# Reading a minibinder's interface, mutation by mutation

We start with a 91-residue helical minibinder that rests mainly its third and fourth helices against the target, a CENP-V/GFA domain-containing protein from Dothideomycetidae.

Here is the target: MAPSPQRATATCFCGTVQLELPVEGQDLTQVFVCHCLDCRKLTASVFTTAFVVKDSSLSHLRGESSLGTYARSSTIASGNTMTNYFCKDCGTLMYRRSSGFPGLSITRVGTVDDVSLHDTKLKPRVEIWCQSRVAWFGGVEGIKQSDDQAAL

And here is the starting design: GYAPNDPNSPAALLRRFFREAERQGVEDAEEQMQRIRERVRREGMTIEDFQELQRIYQEQRRRHRRRRSARLARAMAAAKRLLRLMQQDLS

Predicted structure:
Amino acid sequence: MAPSPQRATATCFCGTVQLELPVEGQDLTQVFVCHCLDCRKLTASVFTTAFVVKDSSLSHLRGESSLGTYARSSTIASGNTMTNYFCKDCGTLMYRRSSGFPGLSITRVGTVDDVSLHDTKLKPRVEIWCQSRVAWFGGVEGIKQSDDQAAL
Amino acid sequence: GYAPNDPNSPAALLRRFFREAERQGVEDAEEQMQRIRERVRREGMTIEDFQELQRIYQEQRRRHRRRRSARLARAMAAAKRLLRLMQQDLS
């Protein structure tokens, strides 16, 4: 039998942009729910799910030239530059990068094509920015909250 | 990452900040956190560097709980704000 896949594809809504990403191992550093207001705006949802991978393990299988970027630093609390990478054809946010964490990409769980991974390898391990969580959502059952909002 | 003996690495600065806060308190907590933030802005940090900052903070939080100190409370709040800003970059 072939070994279980350690990588998965992620595709934008229209199919133009496709990535290959680690879904286990040391190049996958975290999987999380974020409740912060920036994430709500970026994903048009009241929370997002994301996973952090090393850039060296992020591959663009197709459509890299179709990625648009939006970068800003002046309204980012850290003062670092945050850059969003999105499909120019359909708007899907594929990943973000921070100048404060060179070599990492913050990718989006919902773009991963194998939906069984949403429940398994990419199930959130932590919730962050919980002070901004909407009142009707009790959070993810059974995952550990850190002692404070600085958990990663 | 930062060299282990860099006296101005984010970790070194944060450890020094807490040592000062324990011994005599700090009046310039936000300025010291700004120094750390500026070092990260210029040079970035690895996830391992950030995890070390978190470990430093958590150890200090445990000491504060056990000893409850007014002079540490301001220092703890400033460091928490710094770490929160950095964490937001990973969202």

On binder helix 3, I47 and F50 meet a hydrophobic patch formed by target F101, L104 and L152. In the preceding loop, binder M45 pairs its backbone with that of target G100. Helix 4 runs past target I128 and W129, and its D89 hydrogen-bonds to target S78, N80 and S98.

None of these binders has been made or assayed, so every structure and outcome is a prediction. Each trial mutates the best design so far and is compared with it.

## Trial 1: G44Q

Binder G44 sits in the loop between helices 2 and 3, grazing target S99, G100 and P102. With glutamine there, the design scores far below the start. It has no reliable pose, so we have no new contacts to read. Glycine may permit a turn or a close approach that a side chain obstructs.

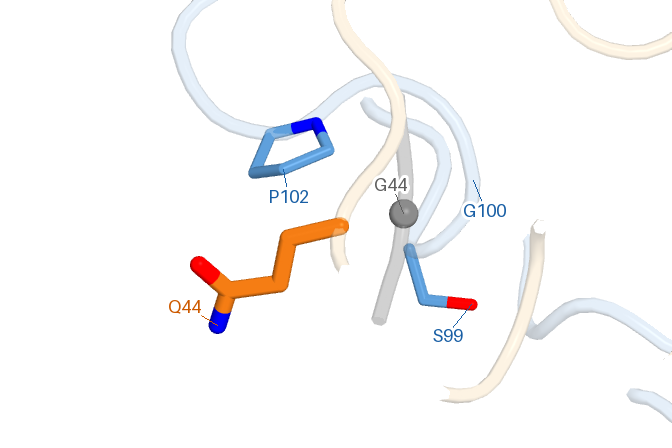
G44Q laid onto the earlier pose near target S99, G100 and P102, with the old side chain gray, the new one orange and target residues blue. The close-ups each come from a single predicted structure, whose polar contacts are dashed; a bond that most other predictions lack is treated as absent in the text.

## Trial 2: G44T

Now the same glycine, beside the same target loop, becomes the shorter, branched threonine. Predicted affinity decreases sharply, and again the binder cannot be placed with confidence. Since two different shapes fail, this position probably needs glycine's smallness or backbone freedom. G44 stays.

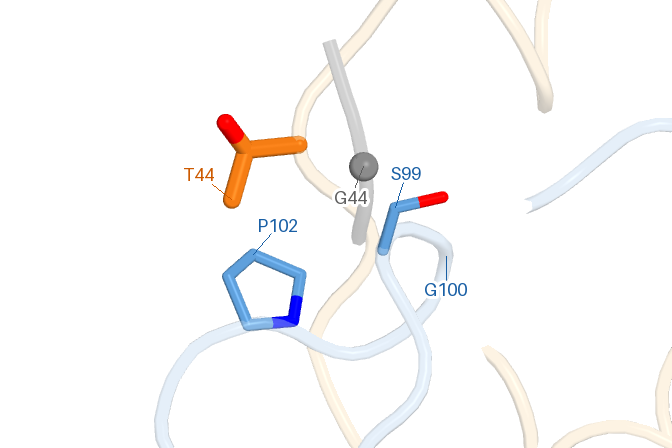
G44T beside target S99, G100 and P102.

## Trial 3: R37L

On binder helix 2, R37 lies against target S78, and we exchange it for leucine. The modelled interface improves, making this the best design so far. Leucine only brushes S78, while binder K80 gains a salt bridge to target D148. Removing a long, charged side chain may let the binder settle more comfortably as a whole.

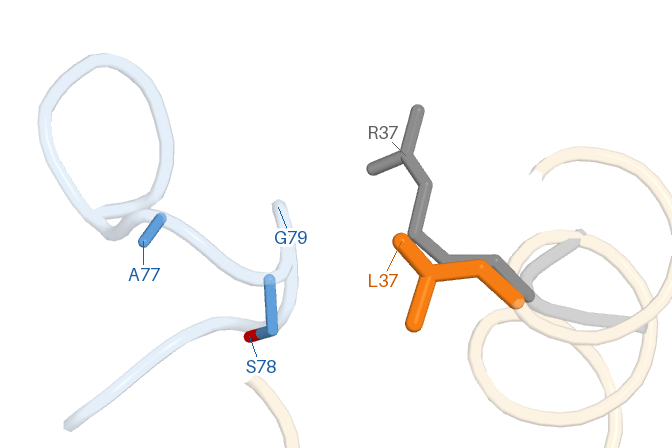
R37L with target A77, S78 and G79.

## Trial 4: D89S+S91F

These mutations sit at the binder's C-terminal end. Besides hydrogen-bonding to target S78, N80 and S98, binder D89 contacts target M82 and F101. Binder S91 touches target C34, and its backbone bonds to target R108.

The pair is far inferior by the score, yields no trustworthy pose, and is dropped. Serine may be too short for aspartate's network, or phenylalanine too large for the terminal site; we cannot separate the two.

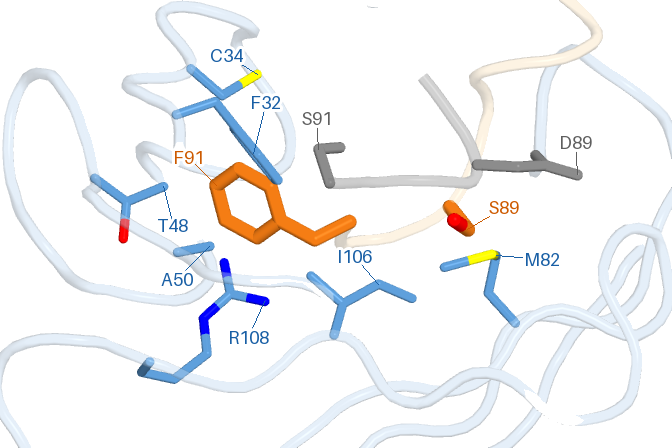
D89S+S91F laid onto the earlier pose, among target residues including F32, C34, M82 and R108.

## Trial 5: Q54I

Binder Q54, on helix 3, lies along target A150, A151 and L152 and hydrogen-bonds to the backbone of both alanines. With isoleucine, predicted affinity is essentially unchanged, so we keep glutamine. Isoleucine still rests on the alanines but cannot make those bonds, and binder L83 leaves target A150. Nonpolar contact perhaps compensates for what is lost.

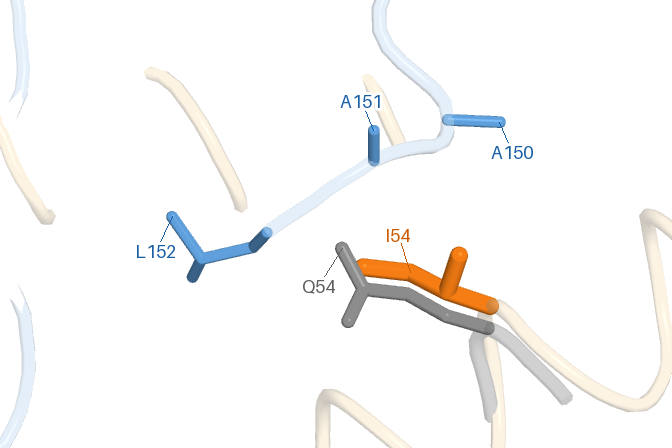
Q54I alongside target A150, A151 and L152.

## Trial 6: F50H

One turn back on helix 3, binder F50 presses against target F101 and L152. Histidine, a smaller and more polar ring, scores below it and is not kept. The new ring reaches F101 but not L152, and binder Q88 loses contact with target C36. This hydrophobic patch seems to prefer the greasier ring.

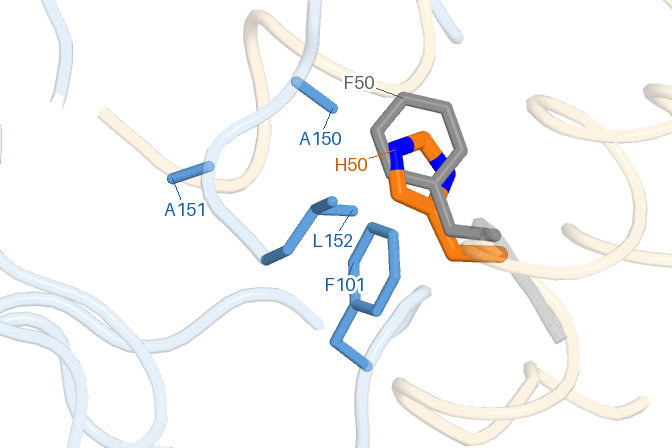
F50H with target F101, A150, A151 and L152.

## Trial 7: Q87K

On helix 4, binder Q87 leans on target I128 and hydrogen-bonds to the backbone of target A151. When it becomes lysine, the modelled interface deteriorates badly. Lysine keeps I128 but bonds to target S146 instead. Binder Q58 picks up target A151, while binder Q88 releases target C36. A neutral amide probably suits this stretch of backbone better than a positive charge, and Q87 remains.

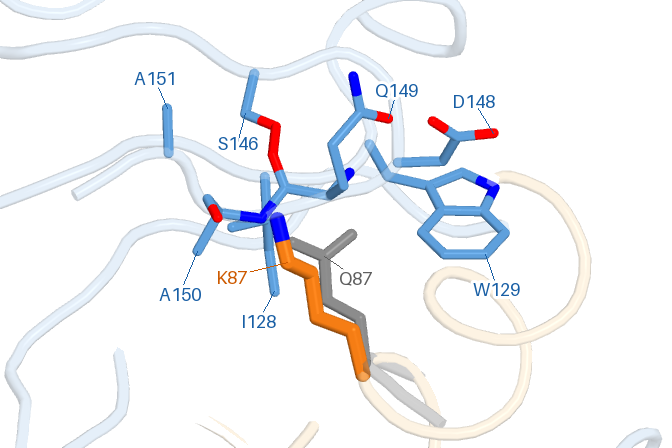
Q87K amid target residues including I128, S146 and A151.

## Trial 8: Q58R+M86L

Here are two light contacts: binder Q58, on helix 3, skims target Q149 and A150, and binder M86, on helix 4, skims target F101. With arginine and leucine in their respective places, predicted affinity increases, and both mutations are carried forward.

L86 now sits against F101, whereas R58 finds no lasting partner. Better hydrophobic packing is a plausible explanation, but neither mutation is tried alone, so the credit belongs to the pair.

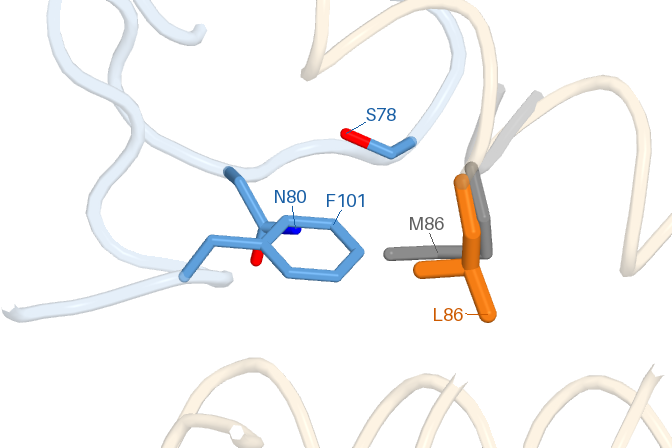
M86L near target S78, N80 and F101.

## Trial 9: I47T

Binder I47, early in helix 3, is at this point only loosely in touch with target T29 and L104. Threonine there is inferior by the score, so isoleucine stays. The same faint contacts persist, but binder L86 comes off target F101. The larger nonpolar side chain may help support the neighbouring hydrophobic cluster.

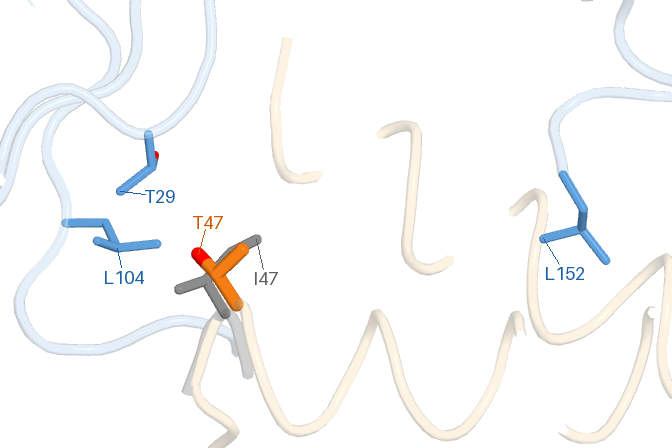
I47T with target T29, L104 and L152.

## Trial 10: R41P+F50L

Binder R41, on helix 2, hydrogen-bonds to the backbone of target S78 and touches target G79, while binder F50 rests on target F101. The double mutant scores far below the best design so far and is set aside.

Proline contacts target G79 and N80 without the hydrogen bond, and leucine reaches target F101 and L152. Binder Q87 and D89 gain contacts, but binder L85 and L86 lose target S78 and F101, respectively. Proline could well distort the helix, though losing the aromatic ring may also matter.

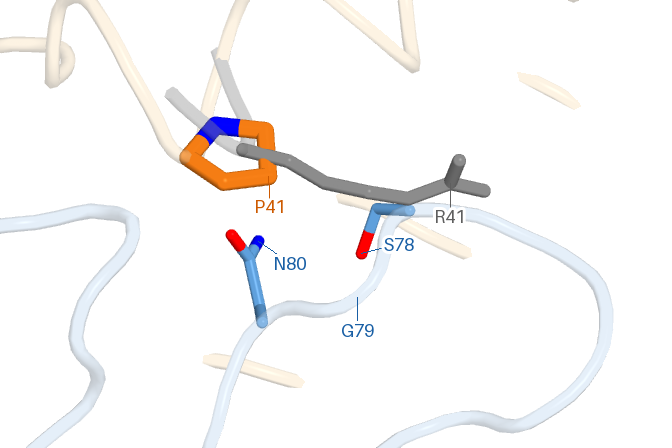
R41P beside target S78, G79 and N80.

## Trial 11: K80Y

Binder K80, on helix 4, forms the salt bridge to target D148. Put tyrosine there, and predicted affinity decreases steeply. The ring lies on target Q149, and the bridge is gone. Binder Y2 and Q88 find new partners, but helix 2 residues L37, V40 and R41 lose their contacts with target S78 and G100. The charge pair may help orient the binder, and we retain lysine.

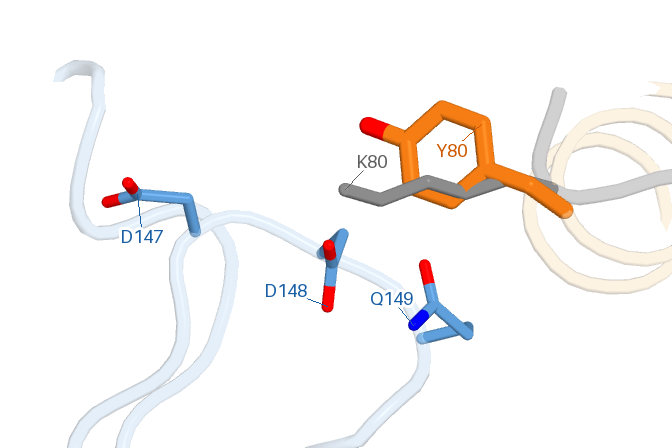
K80Y with target D147, D148 and Q149.

## Trial 12: L85Y

Further along helix 4, binder L85 covers target A77 and S78. On changing it to tyrosine, the modelled interface deteriorates greatly, and the mutation is discarded. Tyrosine touches the same residues, and binder Y2, P10 and I47 gain contacts, yet helix 2 again loses its hold on target S78 and G100. The bulky ring may wedge the binder into a poorer position.

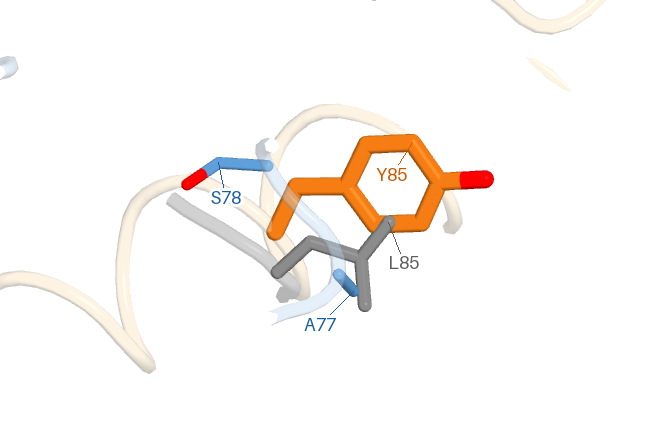
L85Y against target A77 and S78.

## Trial 13: F50R+R84M

Binder F50, the partner of target F101, becomes arginine. Binder R84 on helix 4, now only grazing target W129, Q131 and D147, becomes methionine. The result is far inferior by the score, with no dependable pose, and neither mutation is kept. A charge in the hydrophobic patch is a likely culprit, consistent with F50H, but R84M may contribute.

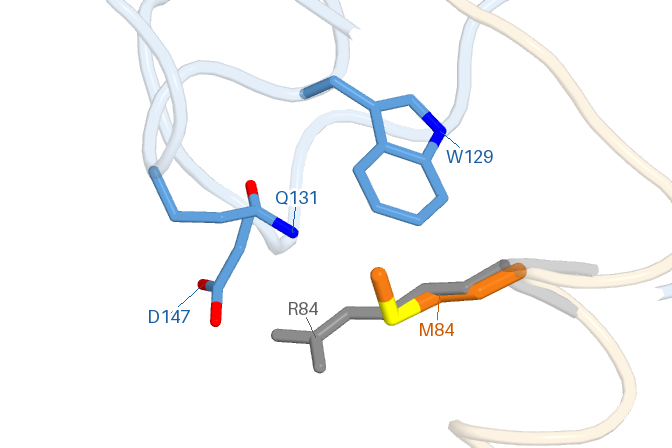
R84M laid onto the earlier pose near target W129, Q131 and D147.

## Trial 14: A12G

Binder A12 lies in helix 1 and makes no consistent contact with the target. The glycine variant scores far below the best design so far, so alanine stays. Glycine has no partner either. Binder R41 loses its bond to target S78, while other contacts appear, including a salt bridge from binder E48 to target K54. These shifts hardly explain the loss; glycine may destabilize the helix.

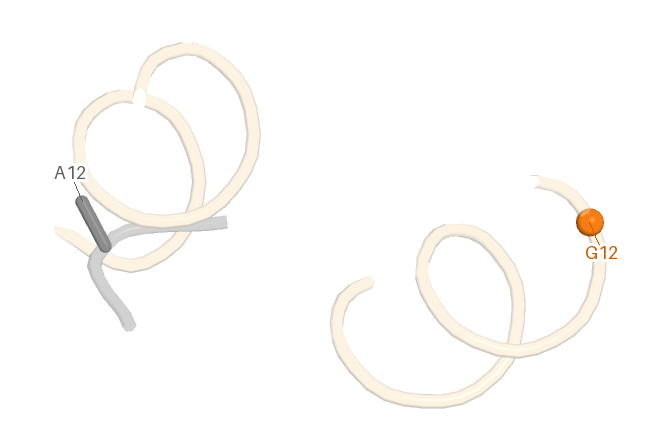
A12G with the old binder laid onto the new pose and no target residue close enough to draw.

## Trial 15: R61M

Binder R61, on helix 3, pairs with target D148 in the starting design but has no stable partner in the best design so far. With methionine, predicted affinity decreases greatly, and we keep arginine. Methionine is likewise unpartnered. Binder Y2 bonds to the backbone of target A77, and helix 2 loses its contacts with target S78 and G100. Arginine's charge may matter at a distance, but the local contacts offer no explanation.

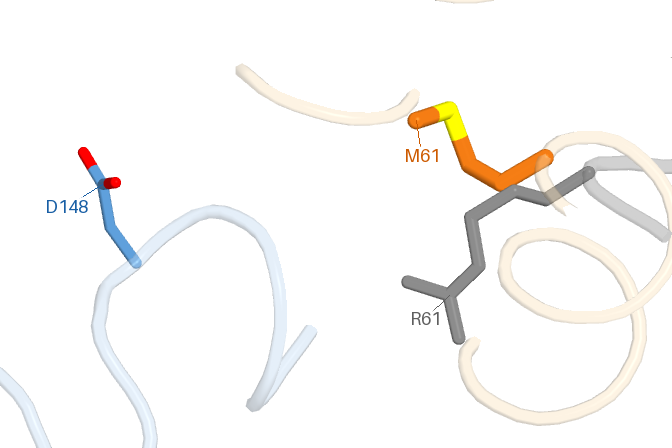
R61M near target D148.

## Trial 16: L85I

We return to binder L85, over target A77 and S78, and substitute its isomer isoleucine. This variant scores above the best design so far and replaces it. Both local contacts survive, while binder I47 gains target T29 and binder V40 loses target G100. Given the tyrosine result, this target loop probably favors a compact aliphatic group, with the branching adjusting the fit.

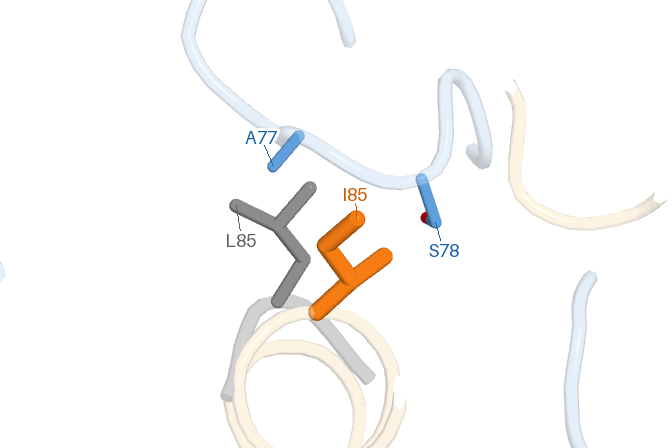
L85I against target A77 and S78.

## R37L+Q58R+L85I+M86L

The best design overall carries these four mutations and scores far above the start, with a confidently predicted interface.

Its sequence is: GYAPNDPNSPAALLRRFFREAERQGVEDAEEQMQRILERVRREGMTIEDFQELQRIYREQRRRHRRRRSARLARAMAAAKRLLRILQQDLS

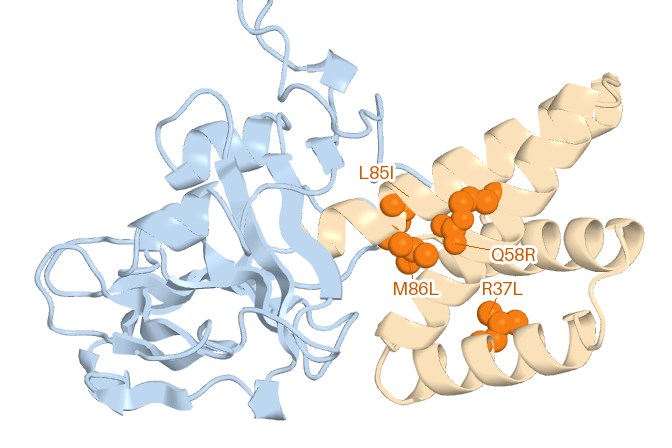
The whole final complex, with the target pale blue, the binder pale orange and side chains that differ from the start as orange spheres.

So what does this target want? The predictions favor nonpolar cover for its hydrophobic patch: binder F50 and L86 on target F101, and binder I47 on target T29 and L104. Near target A77 and S78, they favor modest aliphatic side chains, binder L37 and I85. In the final model, binder Q54, Y57, R58, R61 and L83 surround target L152, and binder R84 and Q88 rest on target W129.

Around that packing, they favor specific polar contacts: binder D89 with target S78, N80 and S98, a neutral binder Q87 against the backbone of the target's tail, and the backbone bond from binder M45 to target G100, with glycine at binder position 44. They also favor keeping the binder's positive charges at 61 and 80.

On the binder, the predictions argue against a side chain at 44, polar replacements at 47 or 50, a bulky ring at 85, lysine at 87, and probably helix-weakening residues, even away from the interface.